The target is ribosome hibernation promoting factor from a Saprospiraceae bacterium.

Target sequence: MKININTVHFTADGKLRDHISEKLNKLVKFYDKLLGVEVFLKLENSGQVKDKIVELEAKLPGKTIFASATDKTFESSLDQAHEIIVRQLKRNKEKLKQAS

Starting antibody Fv, numbered sequentially along each chain: VH: QVQLTESGPGLVAPSQSLSITCTVSGFSLTSQTGHWVRQPPGKGLEWLVVIFSERVENYNSALKSRLSISKDNSKSQVFLKMNSLQTDDTAMYYCARDFNLDYWGQGTTLTVSS VL: DIELTQSPATLSVTPGDSVSLSCRASQSLSKQLHWYQQKSHESPRLLIKYISHLVSGIPSRFSGSGSGTDFTLSINSVETEDFGMYFCQQNFDQPYTFGGGTKLEIK

Predicted structure:
Amino acid sequence: MKININTVHFTADGKLRDHISEKLNKLVKFYDKLLGVEVFLKLENSGQVKDKIVELEAKLPGKTIFASATDKTFESSLDQAHEIIVRQLKRNKEKLKQAS
Amino acid sequence: QVQLTESGPGLVAPSQSLSITCTVSGFSLTSQTGHWVRQPPGKGLEWLVVIFSERVENYNSALKSRLSISKDNSKSQVFLKMNSLQTDDTAMYYCARDFNLDYWGQGTTLTVSS
Amino acid sequence: DIELTQSPATLSVTPGDSVSLSCRASQSLSKQLHWYQQKSHESPRLLIKYISHLVSGIPSRFSGSGSGTDFTLSINSVETEDFGMYFCQQNFDQPYTFGGGTKLEIK
């Protein structure tokens, strides 16, 4: 599965990049046909403490699903966005079973 | 200074096709999603389509057969095409960016008449 | 499709009143519920994302709450510029959908 990590107007360190890759590579456990994930790391220009944005575009055959979260750290935002993606993957897997 | 601006034909006849352009500035389409949303006069909002950073497209299933979205990252433009127009396609058409639709264009009116 | 039901359809108030606008979803949305304001002849404006996250530049008299299927937008001490339409929106599952709106108007 291909994982691309994109940063917007900043540079992410190697430990963060490795953590993202390790966590997201496990998504195939919930949807084995997952093709890849585009990750966007952004900073919200709001002056608020919760300003670390993680956006996930997860590519399925014929469809892309999308989740985002914002928190104090990129790691926490990733955990939240990942949880949403897992729920979406389970829903999409259930839809495929009903269509077959 | 994020800006989105729609431009379109204004008035079209039934059965014809619509082509609307959204021109953006202050951000890159390579790192943002683009959306089209419409609003019939005096009514609510209807999501039409999204195009993702890597040109993957997801459509409102009720309109899927009539819609096409594309973009040109180098021109900072997103394009909407809609075929087989009917009078109930009369609406304000907006483009918006991001997963949360955080910035919207001012909209362009489409009237399908006569 | 996920349906969002907003109530009331119209809310007539005097400036200075505090109000609550309801949005009910046909299924659980996790945190994927957002609120928009649309004034007459204007584009929608994002107010609140993820149920309760106030967007930068939005006055602190706006707040959001809720969980599961029931969500509320609250305006503490309505000001004259707050009159207009308010929409909730979900982006948990496609097609993304909006509620029918609540019109906030002067009494």
């Amino acid at each position: 599965m291909k994982i691309n990590i994109n940063t917007v107007h900043f540079t992410a360190d190697g430990k963060l990049r490795d953590h993202i890759s390790e966590k997201l590579n496990k998504l195939v456990k919930f949807y084995d046909k997952l093709l890849g994930v585009e990750v966007f790391l952004k900073l919200e220009n709001s002056g608020q403490v919760k300003d670390k944005i993680v956006e996930l575009e997860a590519k399925l055959p014929g469809k892309t699903i999308f989740a985002s979260a914002t928190d104090k750290t990129f790691e926490s935002s990733l955990d939240q966005a990942h949880e949403i993606i897992v729920r979406q993957l389970k829903r999409n897997k259930e839809k495929l079973k009903q269509a077959s | 200074q994020v800006q989105l601006t729609e431009s379109g034909p204004g008035l079209v006849a039934p059965s014809q096709s619509l082509s609307i352009t959204c021109t953006v500035s202050g951000f890159s389409l390579t790192s943002q999603t683009g959306h089209w949303v419409r609003q019939p006069p005096g009514k609510g909002l209807e999501w039409l389509v999204v195009i993702f950073s890597e040109r993957v497209e997801n459509y409102n299933s009720a309109l899927k057969s009539r819609l096409s979205i594309s973009k040109d990252n180098s021109k900072s433009q997103v394009f909407l095409k809609m075929n087989s127009l009917q009078t109930d396609d009369t609406a304000m058409y907006y483009c918006a960016r991001d997963f949360n639709l955080d910035y919207w264009g001012q909209g362009t009116t489409l009237t399908v008449s006569s | 499709d996920i349906e969002l039901t907003q109530s009331p359809a119209t809310l007539s108030v005097t400036p200075g009143d505090s109000v609550s606008l309801s949005c009910r979803a046909s299924q659980s949305l996790s945190k994927q519920l957002h609120w928009y304001q649309q004034k007459s002849h204007e584009s929608p404006r994002l107010l609140i994302k993820y149920i309760s996250h106030l967007v930068s530049g939005i006055p602190s008299r706006f707040s959001g709450s809720g969980s599961g299927t029931d969500f509320t937008l609250s305006i503490n001490s309505v000001e004259t510029e707050d009159f207009g339409m308010y929409f909730c929106q979900q982006n948990f599952d496609q097609p993304y959908t909006f509620g029918g709106g609540t019109k906030l108007e002067i009494k």

All structures and binding outcomes here are predictions, with no measurements behind them.

## Mutant 1

Heavy-chain Val56Ser replaces a valine resting against target Thr64, and light-chain His53Lys replaces a histidine hydrogen-bonded to target Gln48. Of the two, the start and this mutant, the better predicted binder is the mutant, which becomes the working design. Ser56 hydrogen-bonds to Thr64, while Lys53 only grazes target Thr70. A polar partner may suit Thr64, but neither mutation is tested alone.

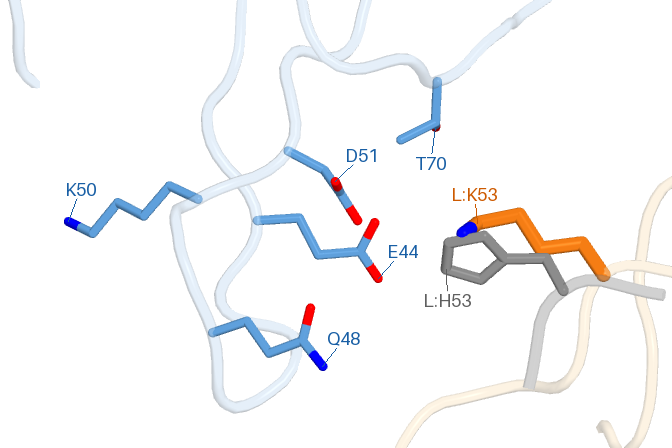
Light-chain His53Lys, old side chain gray and new one orange, with target Gln48, Asp51 and Thr70 in blue. Dashes in these pictures mark polar contacts in a single prediction; the discussion ignores those that don't recur across predictions.

## Mutant 2

Light-chain Phe92Val shrinks a CDR-L3 residue lying against target Arg87, Gln88 and Arg91. The mutant likely ranks above the working design as a binder, and takes its place. The antibody shifts, and Val92 meets target Ile84 and Arg87 while its backbone hydrogen-bonds to Gln88. A compact hydrophobic group probably fits this helix better than a ring.

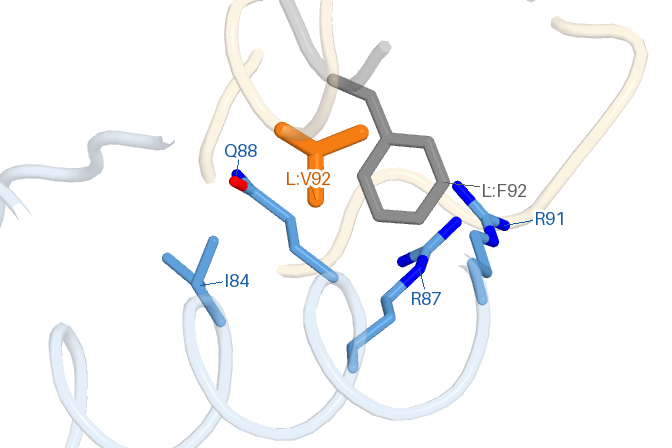
Light-chain Phe92Val with target Ile84, Arg87, Gln88 and Arg91.

## Mutant 3

Heavy-chain Asn58Ala removes an amide that hydrogen-bonds to the target's Thr64 backbone and touches its Phe66. Light-chain Lys53Gln neutralizes a lysine now salt-bridged to target Asp51. The predicted effect on affinity is detrimental, so neither stays. Ala58 hardly reaches Thr64, and Gln53 bonds to the target's Thr70 backbone. Losing either original polar link could be responsible.

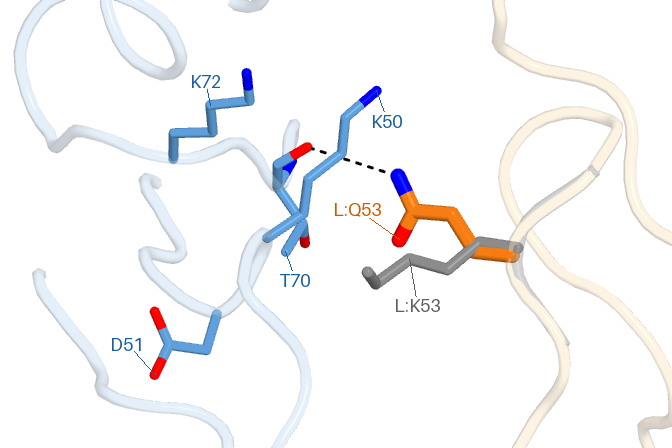
Light-chain Lys53Gln with target Asp51 and Thr70.

## Mutant 4

Heavy-chain Glu54Arg reverses a CDR-H2 charge that pairs with target Lys59 but sits near target Glu38 and Glu57. Predicted binding is lower, and the mutation is dropped. Arg54 forms a salt bridge with Glu38, hydrogen-bonds to target Asn6 and touches target Phe40. These favorable-looking contacts leave the result unexplained, though the lost Lys59 pairing or the extra bulk may count.

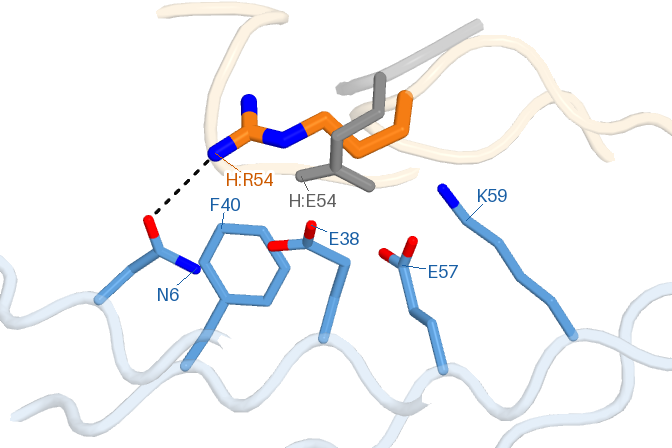
Heavy-chain Glu54Arg with target Asn6, Glu38, Phe40 and Lys59.

## Mutant 5

Light-chain Gln94Thr shortens a CDR-L3 residue that just brushes target Ile65 and Gln88. Between mutant and working design, neither is predicted to bind better, so Gln94 stays. The antibody repositions, and Thr94 makes no lasting contact. The glutamine apparently has little to lose at this stage.

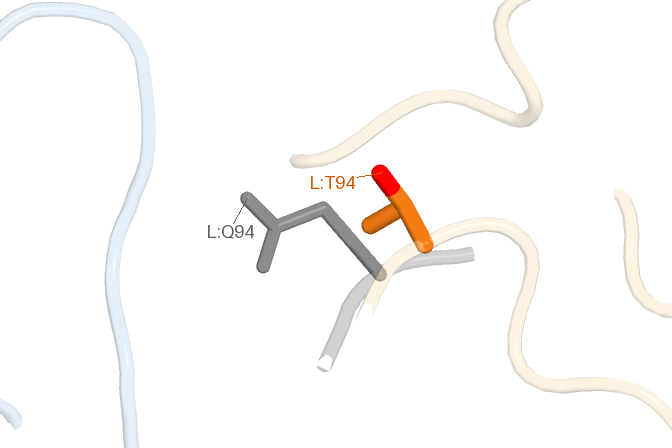
Light-chain Gln94Thr, with the old binder overlaid on the new pose and no target residue near enough to draw.

## Mutant 6

Heavy-chain Asn58Ser alters the residue contacting target Thr64 and Phe66. Heavy-chain Phe99Pro replaces the CDR-H3 ring spanning target Glu55, Phe66, Ala67 and Ser68. The mutant likely ranks far below the working design and is dropped. Ser58 keeps the bond to the Thr64 backbone, but Pro99 reaches only Phe66. Lost packing across the target's strands is a plausible cause.

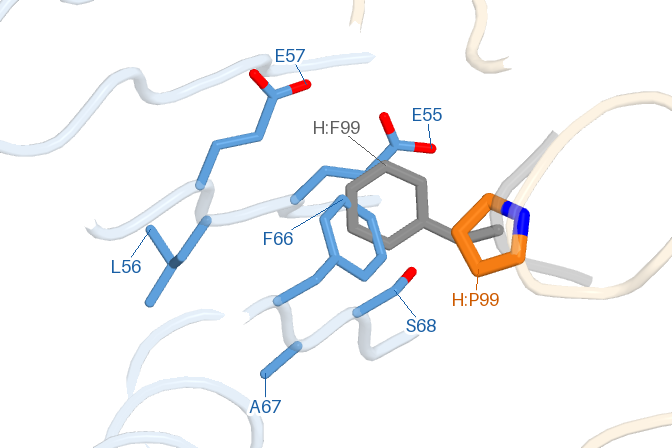
Heavy-chain Phe99Pro with target Glu55, Phe66, Ala67 and Ser68.

## Mutant 7

Heavy-chain Phe99Pro now comes alone, removing the same ring from target Glu55 and Phe66 through Ser68. The expected effect on affinity is strongly detrimental, so Phe99 stays. Pro99 merely skims Glu55 and Ser68, and heavy-chain Val50, heavy-chain Asn58 and light-chain Tyr96 all lose contact with Phe66. This mutation suffices for a large loss, probably because proline covers less surface and constrains the loop.

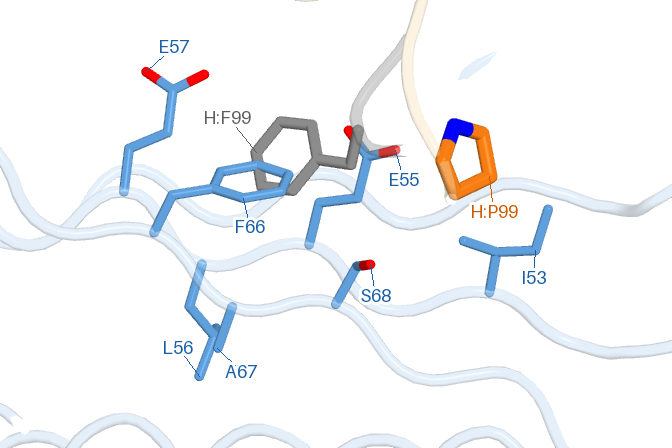
Heavy-chain Phe99Pro with target Ile53, Glu55, Phe66 and Ser68.

## Mutant 8

Heavy-chain Ser56Tyr enlarges the serine bonded to target Thr64, and light-chain Ser28Trp enlarges one whose backbone bonds to target Arg87. Modelled binding is much lower, and both are dropped. Trp28 retains its backbone bond, whereas Tyr56 gives up Thr64 to lean on target Lys59. That points toward position 56, although the tryptophan may contribute.

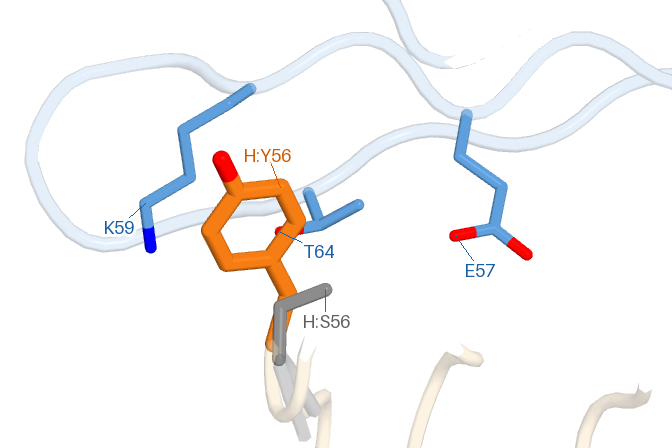
Heavy-chain Ser56Tyr with target Glu57, Lys59 and Thr64.

## Mutant 9

Heavy-chain Asp98Gly removes a negative charge near target Glu55, while heavy-chain Phe99Pro again replaces the ring over the target's strands. Of the two designs, the working design is by far the better predicted binder and is retained. Gly98 has no stable contact, and Pro99 touches target Glu55, Phe66 and Ser68. Any relief of repulsion seems too small to offset the proline.

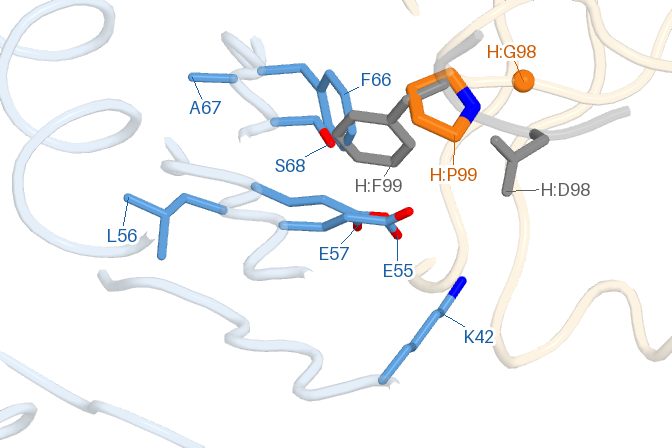
Heavy-chain Asp98Gly and Phe99Pro with target Lys42, Glu55, Phe66 and Ser68.

## Mutant 10

Heavy-chain Asn58Asp puts an acid in place of the amide that bonds to the target's Thr64 backbone and touches its Phe66. The mutant likely ranks far below the working design and is discarded. No reliable binding geometry emerges, so its contacts are unknown. Aspartate cannot donate the amide's hydrogen bond, and burying its charge may be costly.

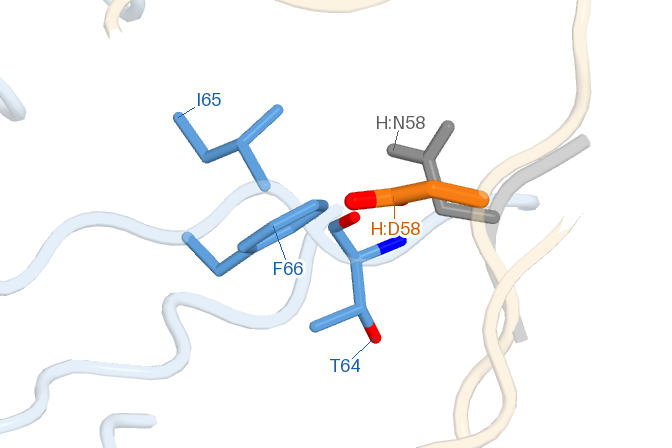
Heavy-chain Asn58Asp, overlaid on the earlier design's pose, with target Thr64, Ile65 and Phe66.

## Mutant 11

Heavy-chain Gln32Trp replaces a CDR-H1 residue grazing target Lys42, and heavy-chain Phe99Arg replaces the ring over target Glu55 and Phe66 through Ser68. The computed effect on affinity is strongly detrimental, and neither is kept. Trp32 rests against Lys42. Arg99 forms salt bridges with target Glu55 and Glu57, but approaches the positive Lys42 and leaves Ala67 and Ser68. Charge pairing may be a poor substitute for aromatic packing here, though Trp32 could share the blame.

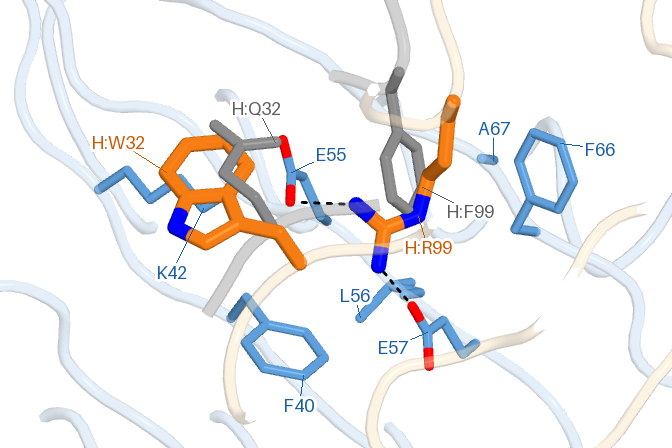
Heavy-chain Gln32Trp and Phe99Arg with target Lys42, Glu55, Glu57 and Phe66.

## Mutant 12

Heavy-chain Glu54Ser removes the acid among target Glu38, Glu57 and Lys59, and light-chain Tyr96Leu replaces a ring touching target Phe66. Predicted binding is higher, and both enter the working design. Ser54 hydrogen-bonds to Glu57, while Leu96 keeps the Phe66 contact. A small neutral residue may ease repulsion without arginine's bulk, but the gain cannot be assigned to either mutation.

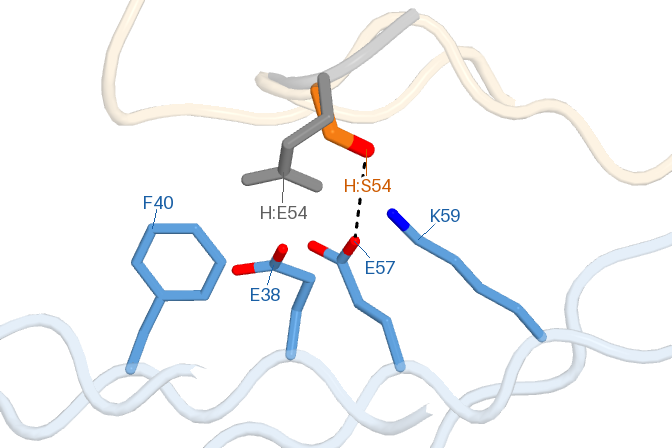
Heavy-chain Glu54Ser with target Glu38, Glu57 and Lys59.

## Mutant 13

Light-chain Ser30Thr alters a residue skimming target Glu83 and Ile84. Light-chain Gln94Tyr replaces a glutamine that now lies against target Phe66, bonds to that residue's backbone, and uses its own backbone to bond to target Arg91. The mutant likely ranks far below the working design and is dropped. Thr30 remains peripheral. Tyr94 keeps both bonds but packs against target Ile65 and Gln88 instead, and packing elsewhere on the target's strands thins. Its bulk may unsettle the fit, though Thr30 is not ruled out.

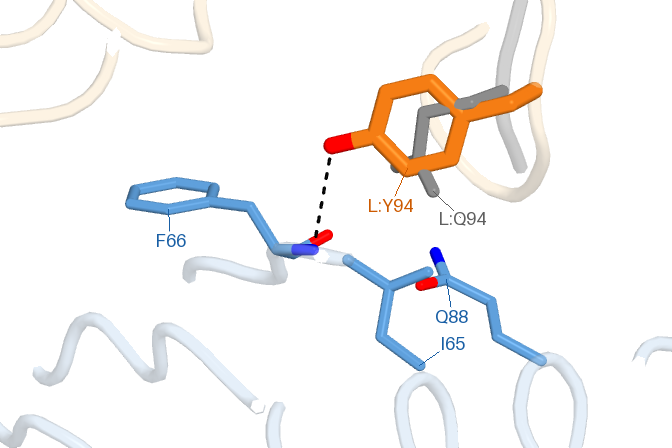
Light-chain Gln94Tyr with target Ile65, Phe66 and Gln88.

## Mutant 14

Heavy-chain Phe52Lys replaces a ring covering target Glu57, Thr64 and Phe66. Light-chain Tyr50Phe strips the hydroxyl from a tyrosine hydrogen-bonded to target Ser68. The expected effect on affinity is strongly detrimental, so both are dropped. Lys52 loses Thr64, and Phe50 loses Ser68 while still touching target Ala69 and Thr70. Either the missing ring or the missing hydroxyl could weaken the hold on this strand.

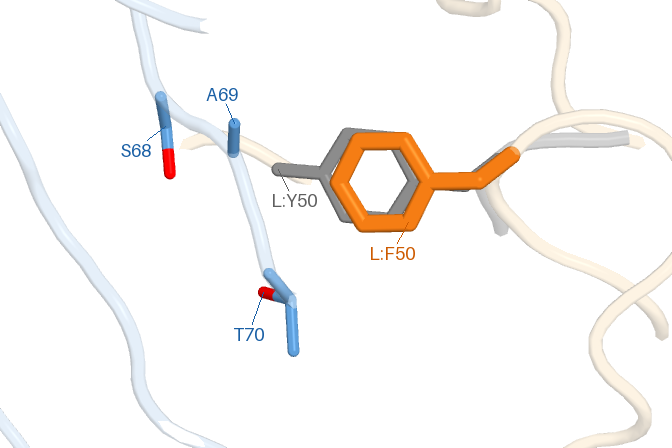
Light-chain Tyr50Phe with target Ser68, Ala69 and Thr70.

## Mutant 15

Light-chain Val92Ile extends the side chain against target Ile84 and Arg87. Predicted binding is steady, and Val92 stays. Ile92 makes the same contacts, including the backbone bond to target Gln88, suggesting that either branched aliphatic residue fits.

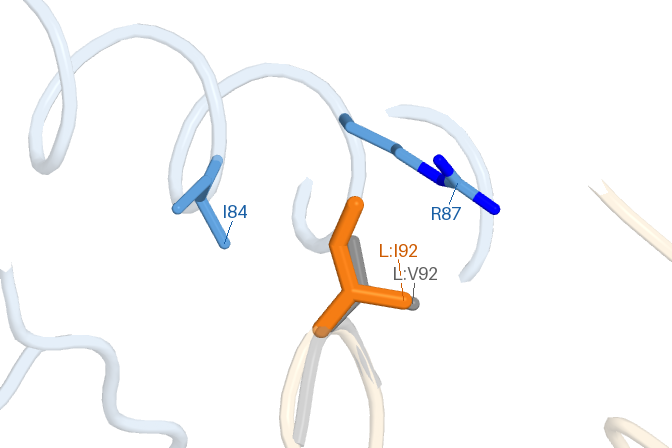
Light-chain Val92Ile with target Ile84 and Arg87.

## Mutant 16

Heavy-chain Ser31Thr adds a methyl group to a CDR-H1 residue whose backbone bonds to target Lys42. Neither design is the better predicted binder, so Ser31 stays. Thr31 keeps the bond and also touches target Val8. The main interaction runs through the backbone, which may explain the tolerance.

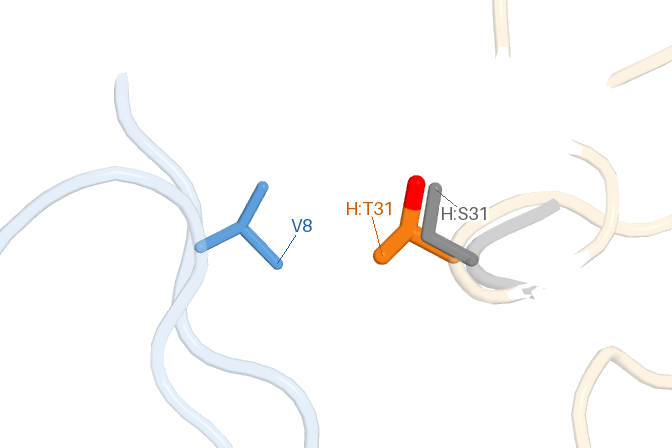
Heavy-chain Ser31Thr with target Val8.

## Mutant 17

Heavy-chain Ser56Arg and light-chain Gln94Val replace residues hydrogen-bonded to target Thr64 and the target's Phe66 backbone, respectively. The better predicted binder is the working design, which is retained. Arg56 lies against target Lys59 and Thr64, and Val94 against Phe66, but neither makes a hydrogen bond. Trading polar links for packing at either site may account for the decline.

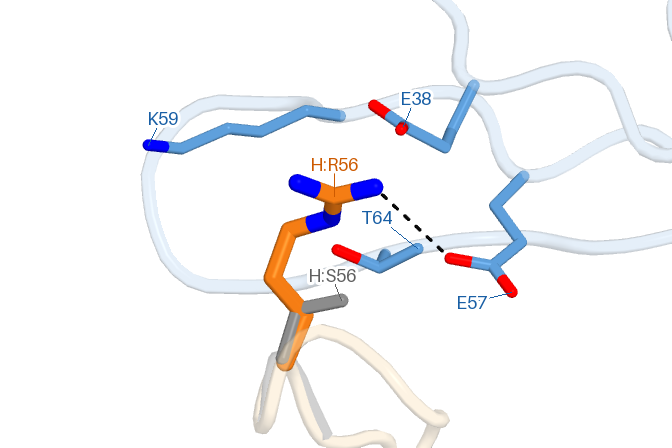
Heavy-chain Ser56Arg with target Glu57, Lys59 and Thr64.

## The resulting design

The best design carries heavy-chain Glu54Ser and Val56Ser with light-chain His53Lys, Phe92Val and Tyr96Leu. It is predicted to bind far better than the start, with a confidently modelled interface.

Final sequence: VH: QVQLTESGPGLVAPSQSLSITCTVSGFSLTSQTGHWVRQPPGKGLEWLVVIFSSRSENYNSALKSRLSISKDNSKSQVFLKMNSLQTDDTAMYYCARDFNLDYWGQGTTLTVSS VL: DIELTQSPATLSVTPGDSVSLSCRASQSLSKQLHWYQQKSHESPRLLIKYISKLVSGIPSRFSGSGSGTDFTLSINSVETEDFGMYFCQQNVDQPLTFGGGTKLEIK

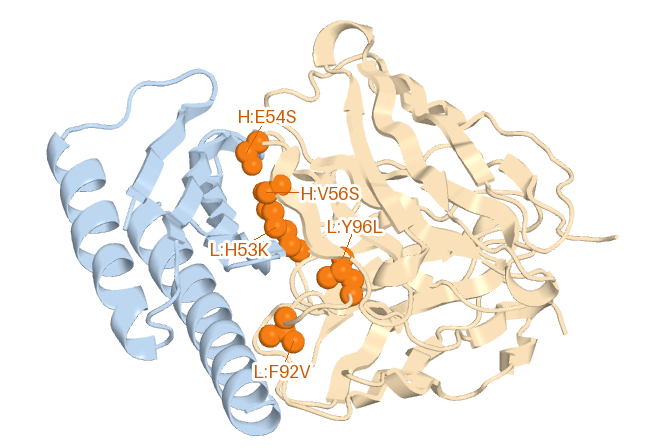
The final complex, target pale blue and binder pale orange, with side chains that differ from the start as orange spheres.

The predictions favor hydrophobic packing around target Phe66, bordered by hydrogen bonds along its strand. Aromatic heavy-chain Phe99 has the clearest support, and heavy-chain Phe52 and light-chain Leu96 pack nearby. Neutral polar residues supply the bonds: heavy-chain Ser56 and Asn58, and light-chain Tyr50 and Gln94. Against the target's helix, light-chain position 92 does best with valine or isoleucine. Paired mutations also suggest serine at heavy-chain 54, beside target Glu57, and lysine at light-chain 53, facing target Asp51.

The predictions argue against proline at heavy-chain 99, aspartate at heavy-chain 58 and arginine at heavy-chain 54. Less certainly, because they appear only in pairs, they disfavor bulky residues at heavy-chain 56 or light-chain 94, positive charges in place of the heavy-chain rings, and loss of the light-chain Tyr50 hydroxyl.